A lysine projecting from a helix, beside a stretch of hydrophobic side chains, marked the binding site on the UBC core domain-containing protein of Fusobacterium sp. oral taxon 370. The target sequence may represent one domain of that protein, and the design was a 64-residue minibinder. All structures were modelled, and each mutation's effect on binding was judged by computation rather than measured.

Target sequence: MMANNDIGYIIQGVYKYSLDYHGYIAQGEKNIKLTVQKNFPSSIPKFYVYNYPEYIEHIYQDGNVCLATIGEMIYFLNENPSFIVFIKKFVNAFIYTLDWFEKYNILIHLVIENMAMKGYLIII

Starting binder sequence: MKKKKYKVNVKLRFEDDDGEKETVEFVLEADSKEALREQMRFLLKDLKKVKGVKVTLDMEILED

Modelled complex:
């Protein structure tokens, strides 16, 4: 039996990845937490990563990640209500940029169109 | 007394229209087999509605 305010699922632990975006490969693992309510896609999952410098934009002090604007995520979920596809669109894209920053100290920006990753390297 | 957790290893493979690949792997944990089955059903929900990407899901129940 499920109460309206108590629903939720948690993926927590090591997240292993191999992400090949146009020949630029991010491969490794990170400690994450990804929480989702059972009323998904009516609610937006929350994503956390740990042990990153304060100067990385989009990561709050508790590790919570700003994956995109709320409007962007709601719009996407209305068209693509699969949690697995949310992982591809928002989580993997962020992991990729974070992996690049961690390894190369270069912050990149990825543009994702129609589920395909279309990246532009922006050196800051 | 040992506290048992039920674990499933989940491997996701994504292939987009131009053949590029993403692979991710993580573990789901639950306090009961019923809770684990509900999490697995949640993962699969609405996956058939997805267009523009091929998704392969591989799940393996882990023994402790």
């Amino acid at each position: 039996m499920m109460a309206n305010n108590d629903i939720g699922y948690i993926i927590q632990g090591v997240y292993k990845y191999s992400l090949d975006y146009h020949g630029y490969i991010a491969q490794g693992e990170k400690n994450i937490k990804l929480t989702v309510q059972k009323n998904f896609p009516s609610s937006i999952p929350k994503f956390y990563v740990y042990n990153y410098p304060e100067y990385i934009e989009h990561i709050y002090q508790d590790g919570n990640v700003c994956l995109a604007t709320i409007g962007e995520m709601i719009y996407f979920l209305n068209e693509n209500p699969s949690f697995i596809v949310f992982i591809k669109k928002f989580v993997n894209a962020f992991i990729y940029t974070l992996d690049w920053f961690e390894k190369y100290n270069i912050l990149i920006h990825l543009v994702i169109e129609n589920m395909a990753m279309k990246g532009y390297l922006i050196i800051i | 007394m040992k506290k048992k957790k039920y674990k499933v290893n989940v491997k996701l493979r994504f292939e987009d229209d131009d053949g590029e690949k993403e692979t991710v792997e993580f573990v789901l944990e639950a306090d009961s087999k019923e809770a684990l089955r509900e999490q697995m059903r949640f993962l699969l929900k609405d996956l058939k509605k997805v267009k523009g990407v091929k998704v392969t899901l591989d799940m393996e129940i882990l023994e402790d």

That lysine, target Lys88, faced the binder's first and second strands. The second strand paired with the target's backbone at Lys16, Ser18 and Asp20, while the binder's helix lay across target Tyr9, Phe83 and Ile84. Each step mutated the reference, meaning the best design so far, and was compared with it.

## Step 1: L43F and D46F

The helix mutations L43F and D46F were together predicted to weaken binding greatly. Binder Leu43 had touched target Phe83 and Ile84, and binder Asp46 had touched target Pro81. The variant could not be placed reliably. Two added rings may have crowded the helix, but their effects were not separated.

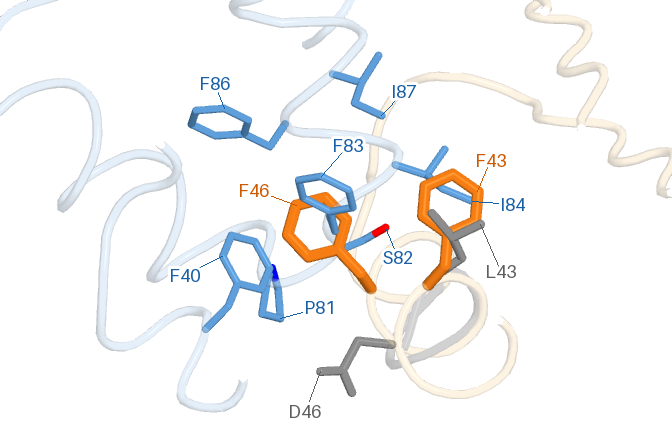
L43F and D46F overlaid on the reference pose near target Pro81, Phe83 and Ile84, with old side chains gray, new ones orange and target residues blue. These views use one predicted model apiece and draw its polar contacts as dashes; the discussion ignores those that don't recur across predictions.

## Step 2: F42Q

F42Q, in the same helix, scored far below the reference. Binder Phe42 had nestled among target Tyr9, Val36, Phe40 and Phe83, and with glutamine no dependable binding mode emerged. A flexible polar amide was probably a poor substitute for a ring in this hydrophobic pocket.

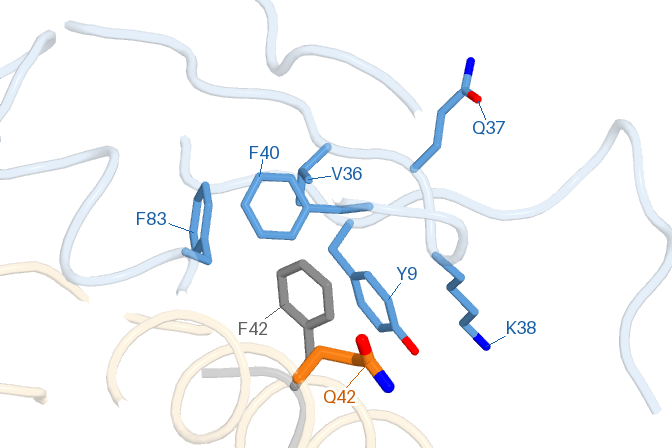
F42Q overlaid on the reference pose, with target Tyr9, Val36, Phe40 and Phe83.

## Step 3: E22D

Predicted affinity was essentially unchanged by E22D, in the second strand. The shorter acid kept the salt bridge to target Lys88 and the contact with Leu19, but traded hydrogen bonds to Tyr21 and Asn92 for one to the Asp20 backbone. Retaining the charge may have been enough. The mutation was not adopted at this step.

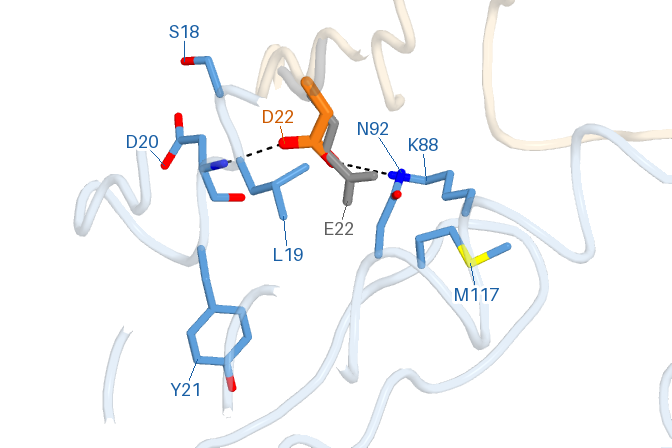
E22D with target Leu19, Asp20, Tyr21, Lys88 and Asn92.

## Step 4: E25R

E25R, also in the second strand, scored level with the reference and was set aside. Both residues made a backbone hydrogen bond to target Lys16. Such pairing does not involve the side chain, which probably explained why reversing the charge mattered little.

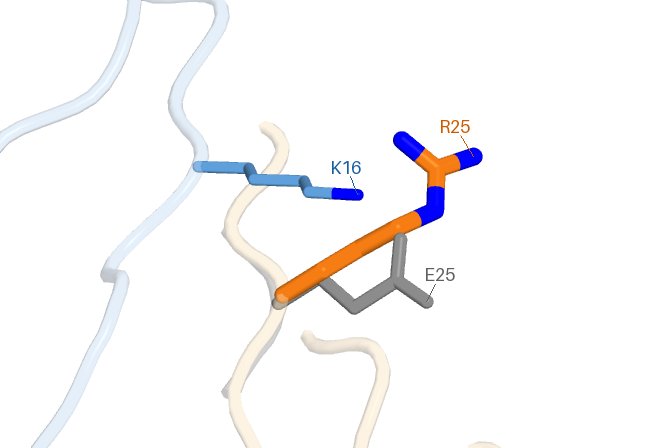
E25R beside target Lys16.

## Step 5: Q39V

The helix mutation Q39V was expected to preserve affinity. Valine rested against target Tyr9 as glutamine had, suggesting that this contact did not need the amide. The reference kept Gln39.

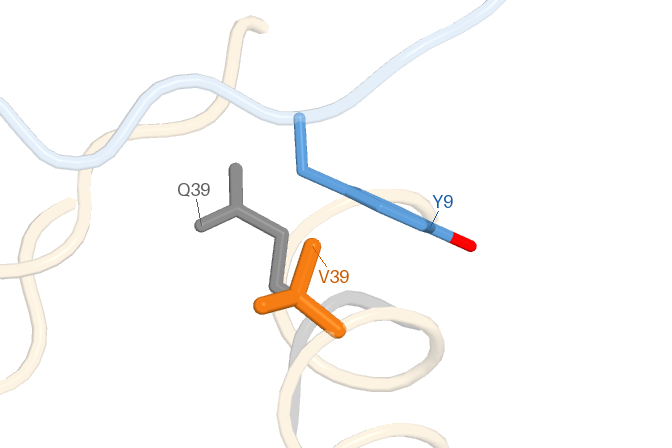
Q39V beside target Tyr9.

## Step 6: T56K

T56K, in the third strand, left predicted binding much as it was and was not retained. Neither threonine nor lysine made a persistent contact with the target.

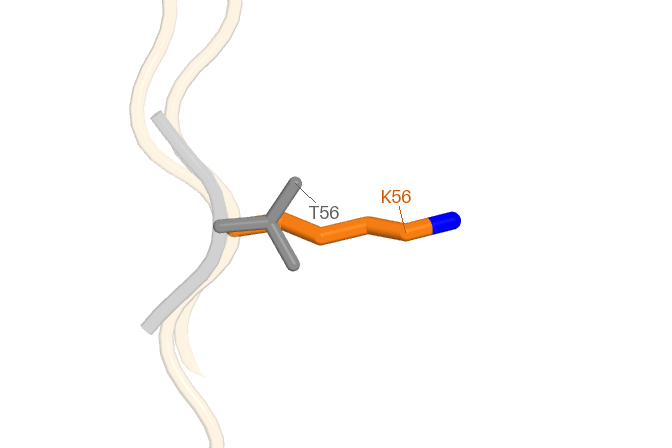
T56K, with no target residue near enough to be drawn.

## Step 7: F14L

F14L, in the first strand, was predicted to strengthen binding. Binder Phe14 had touched target Ile84 and Lys88, whereas leucine touched only Lys88. Binder Asp16 now reached that lysine, and binder Glu20 formed a salt bridge with it, although the binder's helix lost contacts with target Pro81 and Ile84. The smaller side chain may have let the acids approach Lys88 while still supporting its hydrocarbon stem. This variant became the reference.

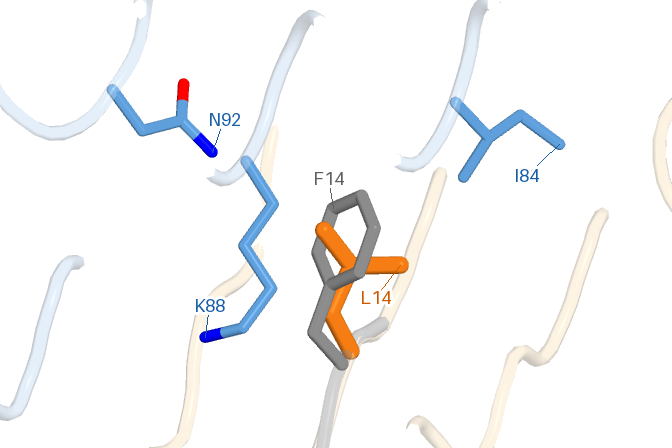
F14L with target Ile84, Lys88 and Asn92.

## Step 8: E20G and E29K

With E20G and E29K, both in the second strand, predicted affinity held steady. Binder Glu20 had contacted target Tyr21 and Met117 and formed a salt bridge with Lys88, while glycine merely grazed Asp20 and Tyr21. Binder position 29 stayed peripheral, brushing target Gln12 instead of Ile10. The Glu20 salt bridge thus seemed dispensable, at least in this combination. Neither mutation was kept.

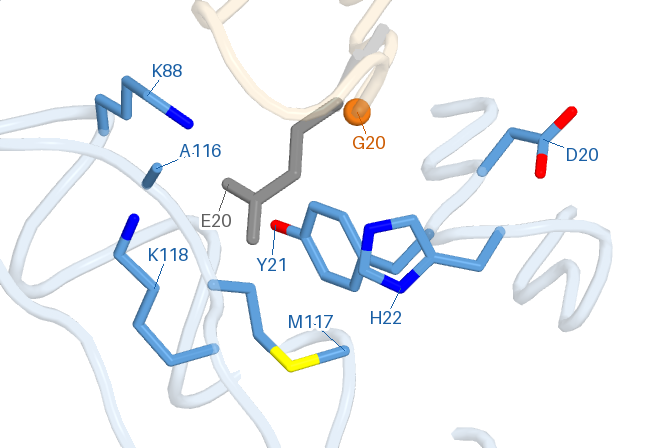
E20G with target Asp20, Tyr21, Lys88 and Met117.

## Step 9: E22D and E29S

The second-strand pair E22D and E29S scored above the reference. Binder Asp22 kept the hydrogen bonds to target Tyr21 and Asn92 and the salt bridge to Lys88, and now also packed against Asn92. Binder Ser29 had no lasting target contact, where glutamate had brushed Ile10. Elsewhere, binder Asp16 gained a salt bridge to target Lys89.

A shorter acid may have fitted this polar cluster more closely. However, E22D had been neutral before F14L and E29S was never tried alone, so neither could take the credit. Both were carried into the new reference.

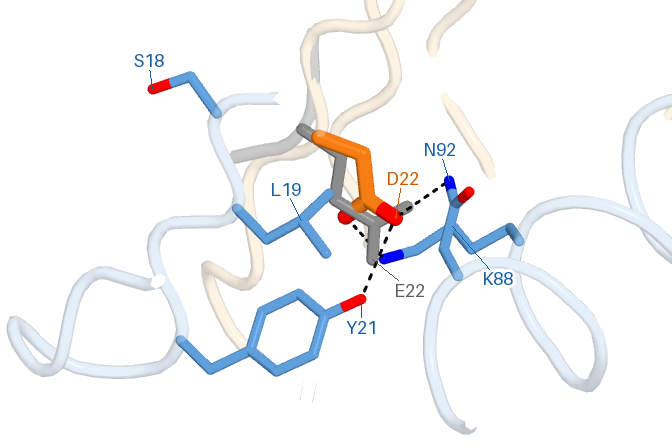
E22D with target Leu19, Tyr21, Lys88 and Asn92.

## Step 10: V24T

V24T, in the second strand, was expected to reduce affinity. Like valine, threonine lay against target Tyr15 and Tyr17, and it added a hydrogen bond to Tyr15. Meanwhile, binder Asp16 lost its salt bridge to target Lys89. The new bond may not have repaid the cost of shielding a hydroxyl from water beside these rings.

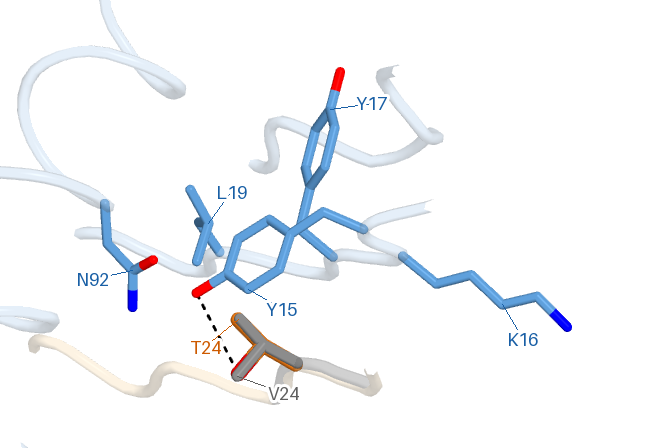
V24T with target Tyr15 and Tyr17.

## Step 11: V24L and F26I

Predicted affinity fell with V24L and F26I, both in the second strand. Binder Leu24 kept target Tyr15 but lost Tyr17, and binder Ile26 kept Tyr15 but exchanged Ile11 for Ile32. Binder Asp16 also lost its salt bridges to target Lys88 and Lys89. Since both replacements were hydrophobic, shape probably mattered, though the loss could not be assigned to either.

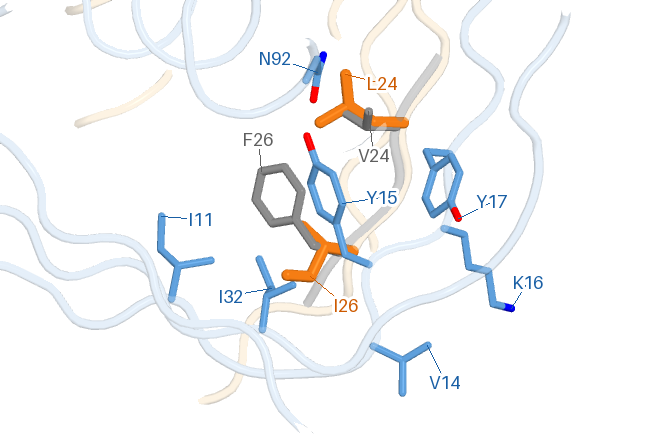
V24L and F26I with target Ile11, Tyr15, Tyr17 and Ile32.

## Step 12: D46P

The helix variant D46P was expected to be a weaker binder. In the reference, binder Asp46 formed hydrogen bonds with target Ser82 and the backbone of Phe83 and Ile84, an arrangement suited to capping the start of a target helix. Proline only skimmed Ser82, and binder Phe42 lost contact with target Phe83. Proline lacks the carboxylate for those bonds and may also have distorted the binder's helix.

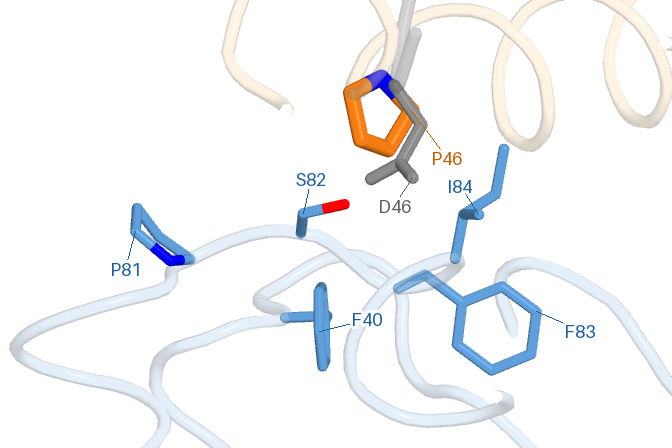
D46P with target Ser82, Phe83 and Ile84.

## Step 13: T23S and D46V

T23S in the second strand and D46V in the helix together scored well below the reference, and the complex could not be modelled with confidence. Binder Thr23 had paired with target Ser18 through its backbone, which serine could still do, although it favors strands less. Valine could not reproduce the hydrogen bonds of binder Asp46, making it the likelier, though unproven, cause.

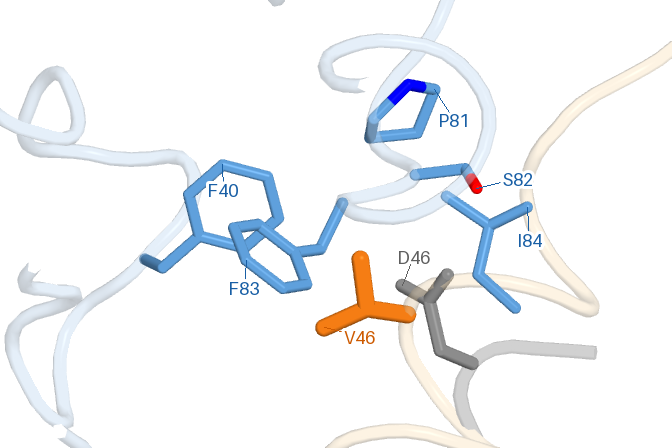
D46V overlaid on the reference pose, with target Ser82, Phe83 and Ile84.

## Step 14: F26G and L43I

Combining F26G in the second strand with L43I in the helix lowered predicted affinity sharply. Binder Phe26 had covered target Ile11 and Tyr15, and binder Leu43 had touched target Phe83. No trustworthy placement was found for the variant. Glycine removed the ring and may have loosened the strand, but a contribution from isoleucine could not be excluded.

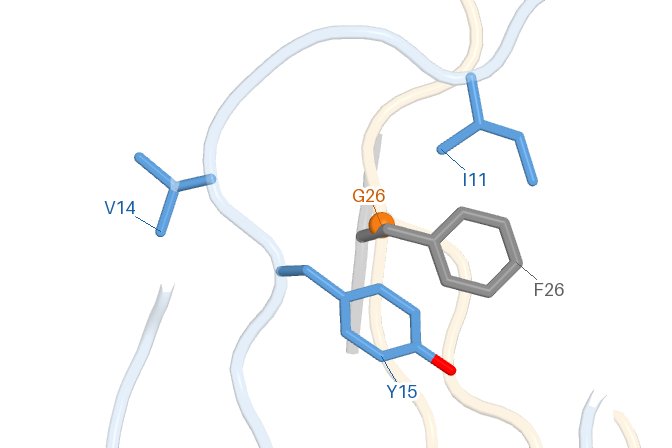
F26G overlaid on the reference pose, with target Ile11, Val14 and Tyr15.

## Step 15: K21F and F42Y

K21F in the second strand and F42Y in the helix were predicted to weaken binding substantially. The binder took up a different pose, in which its Phe21 lacked the backbone bond that lysine had made to target Asp20. Binder Tyr42 met target Gly8, Tyr9 and Lys38, having left Val36, Phe40 and Phe83. The pocket may not have accommodated a hydroxyl, although K21F could also have driven the rearrangement.

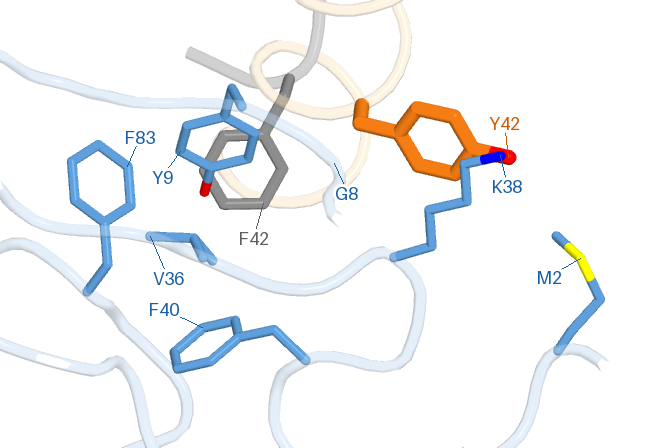
F42Y with target Gly8, Tyr9, Val36, Lys38, Phe40 and Phe83.

## Step 16: L14F and T23I

L14F in the first strand and T23I in the second were together expected to reduce affinity. Binder Ile23 preserved the backbone bond to target Ser18, and the restored Phe14 regained target Ile84. However, the pose shifted, and binder Asp16 lost its packing against target Lys88 and its salt bridge to Lys89. This agreed with the preference for leucine in step 7, though T23I may have contributed.

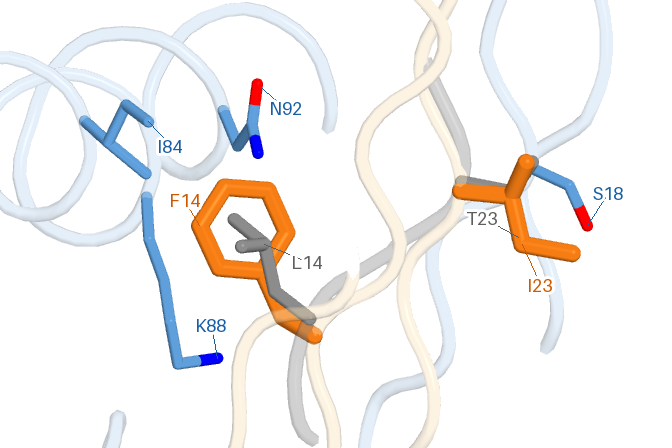
L14F and T23I with target Ser18, Ile84 and Lys88.

## Step 17: Q39V and F42M

Predicted affinity fell steeply with the helix mutations Q39V and F42M. Binder Val39 still touched target Tyr9, while binder Met42 kept target Tyr9, Val36 and Phe83 but missed Phe40. Because Q39V had been neutral in an earlier reference, F42M was the more probable cause. A flexible chain may have filled the pocket less well than a flat ring.

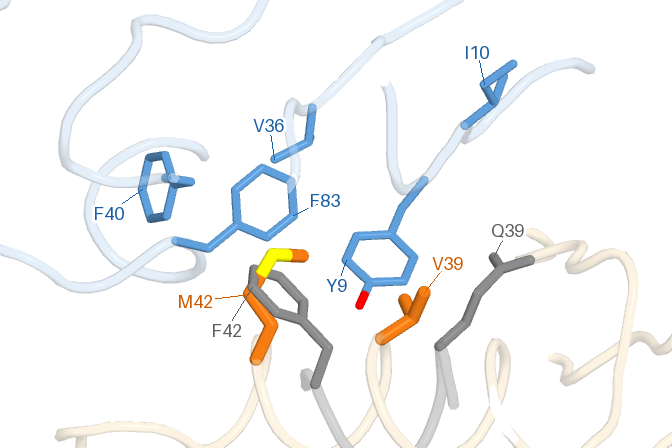
Q39V and F42M with target Tyr9, Val36, Phe40 and Phe83.

## Step 18: L14A and E38N

The variant carrying L14A in the first strand and E38N in the helix was expected to be a much weaker binder. Binder Leu14 had supported target Lys88, and binder Glu38 had rested on target Tyr9. The variant's position on the target was uncertain. Alanine may have left a gap, and asparagine may have destabilized the helix, but neither was tested alone.

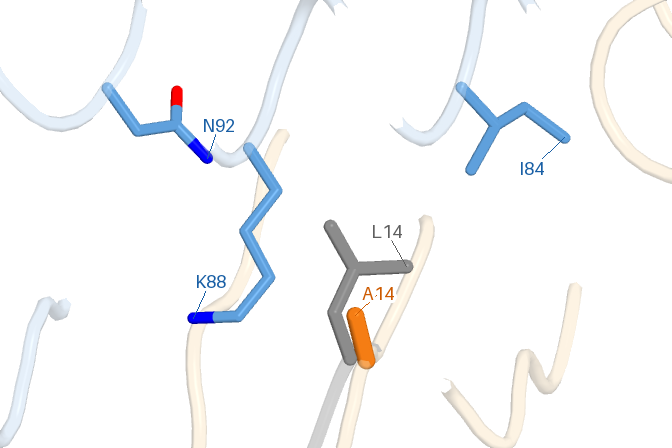
L14A overlaid on the reference pose, with target Ile84, Lys88 and Asn92.

## The final design

The best design came from step 9 and carried F14L, E22D and E29S. It scored far above the starting binder, and its interface was predicted with confidence.

Final binder sequence: MKKKKYKVNVKLRLEDDDGEKDTVEFVLSADSKEALREQMRFLLKDLKKVKGVKVTLDMEILED

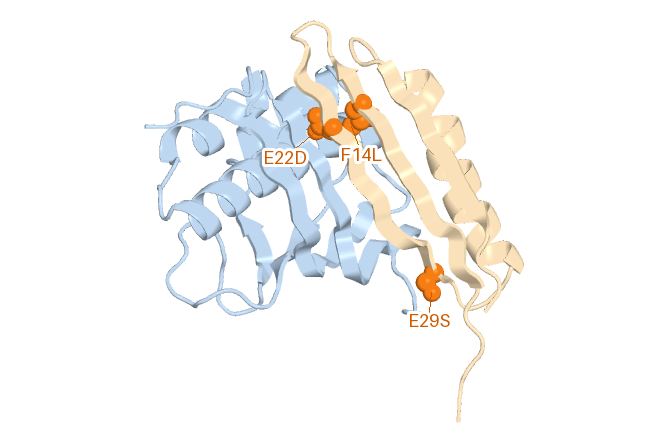
The final complex, with the target pale blue, the binder pale orange and side chains that differ from the start as orange spheres.

On the binder's helix, the predictions favored phenylalanine at position 42, in the pocket formed by target Tyr9, Val36, Phe40 and Phe83. Every variant replacing it scored far lower. They also favored aspartate at position 46, where it hydrogen-bonded to target Ser82 and the adjoining backbone.

Along the binder's second strand, they favored continuous backbone pairing, with Val24 against target Tyr15 and Tyr17 and Phe26 over target Ile11 and Tyr15. Around target Lys88 and Lys89, the preferred arrangement was a medium-sized leucine at binder position 14, with acids at 16 and 22, although position 16 was never varied.

Binder positions 25, 39 and 56 tolerated the substitutions tried, as did 20 and 29 in combination. The changes to avoid, according to the predictions, were replacing the ring at 42, removing the carboxylate at 46, restoring a bulky ring at 14, and adding polarity at 24 or reshaping the hydrophobic pair at 24 and 26.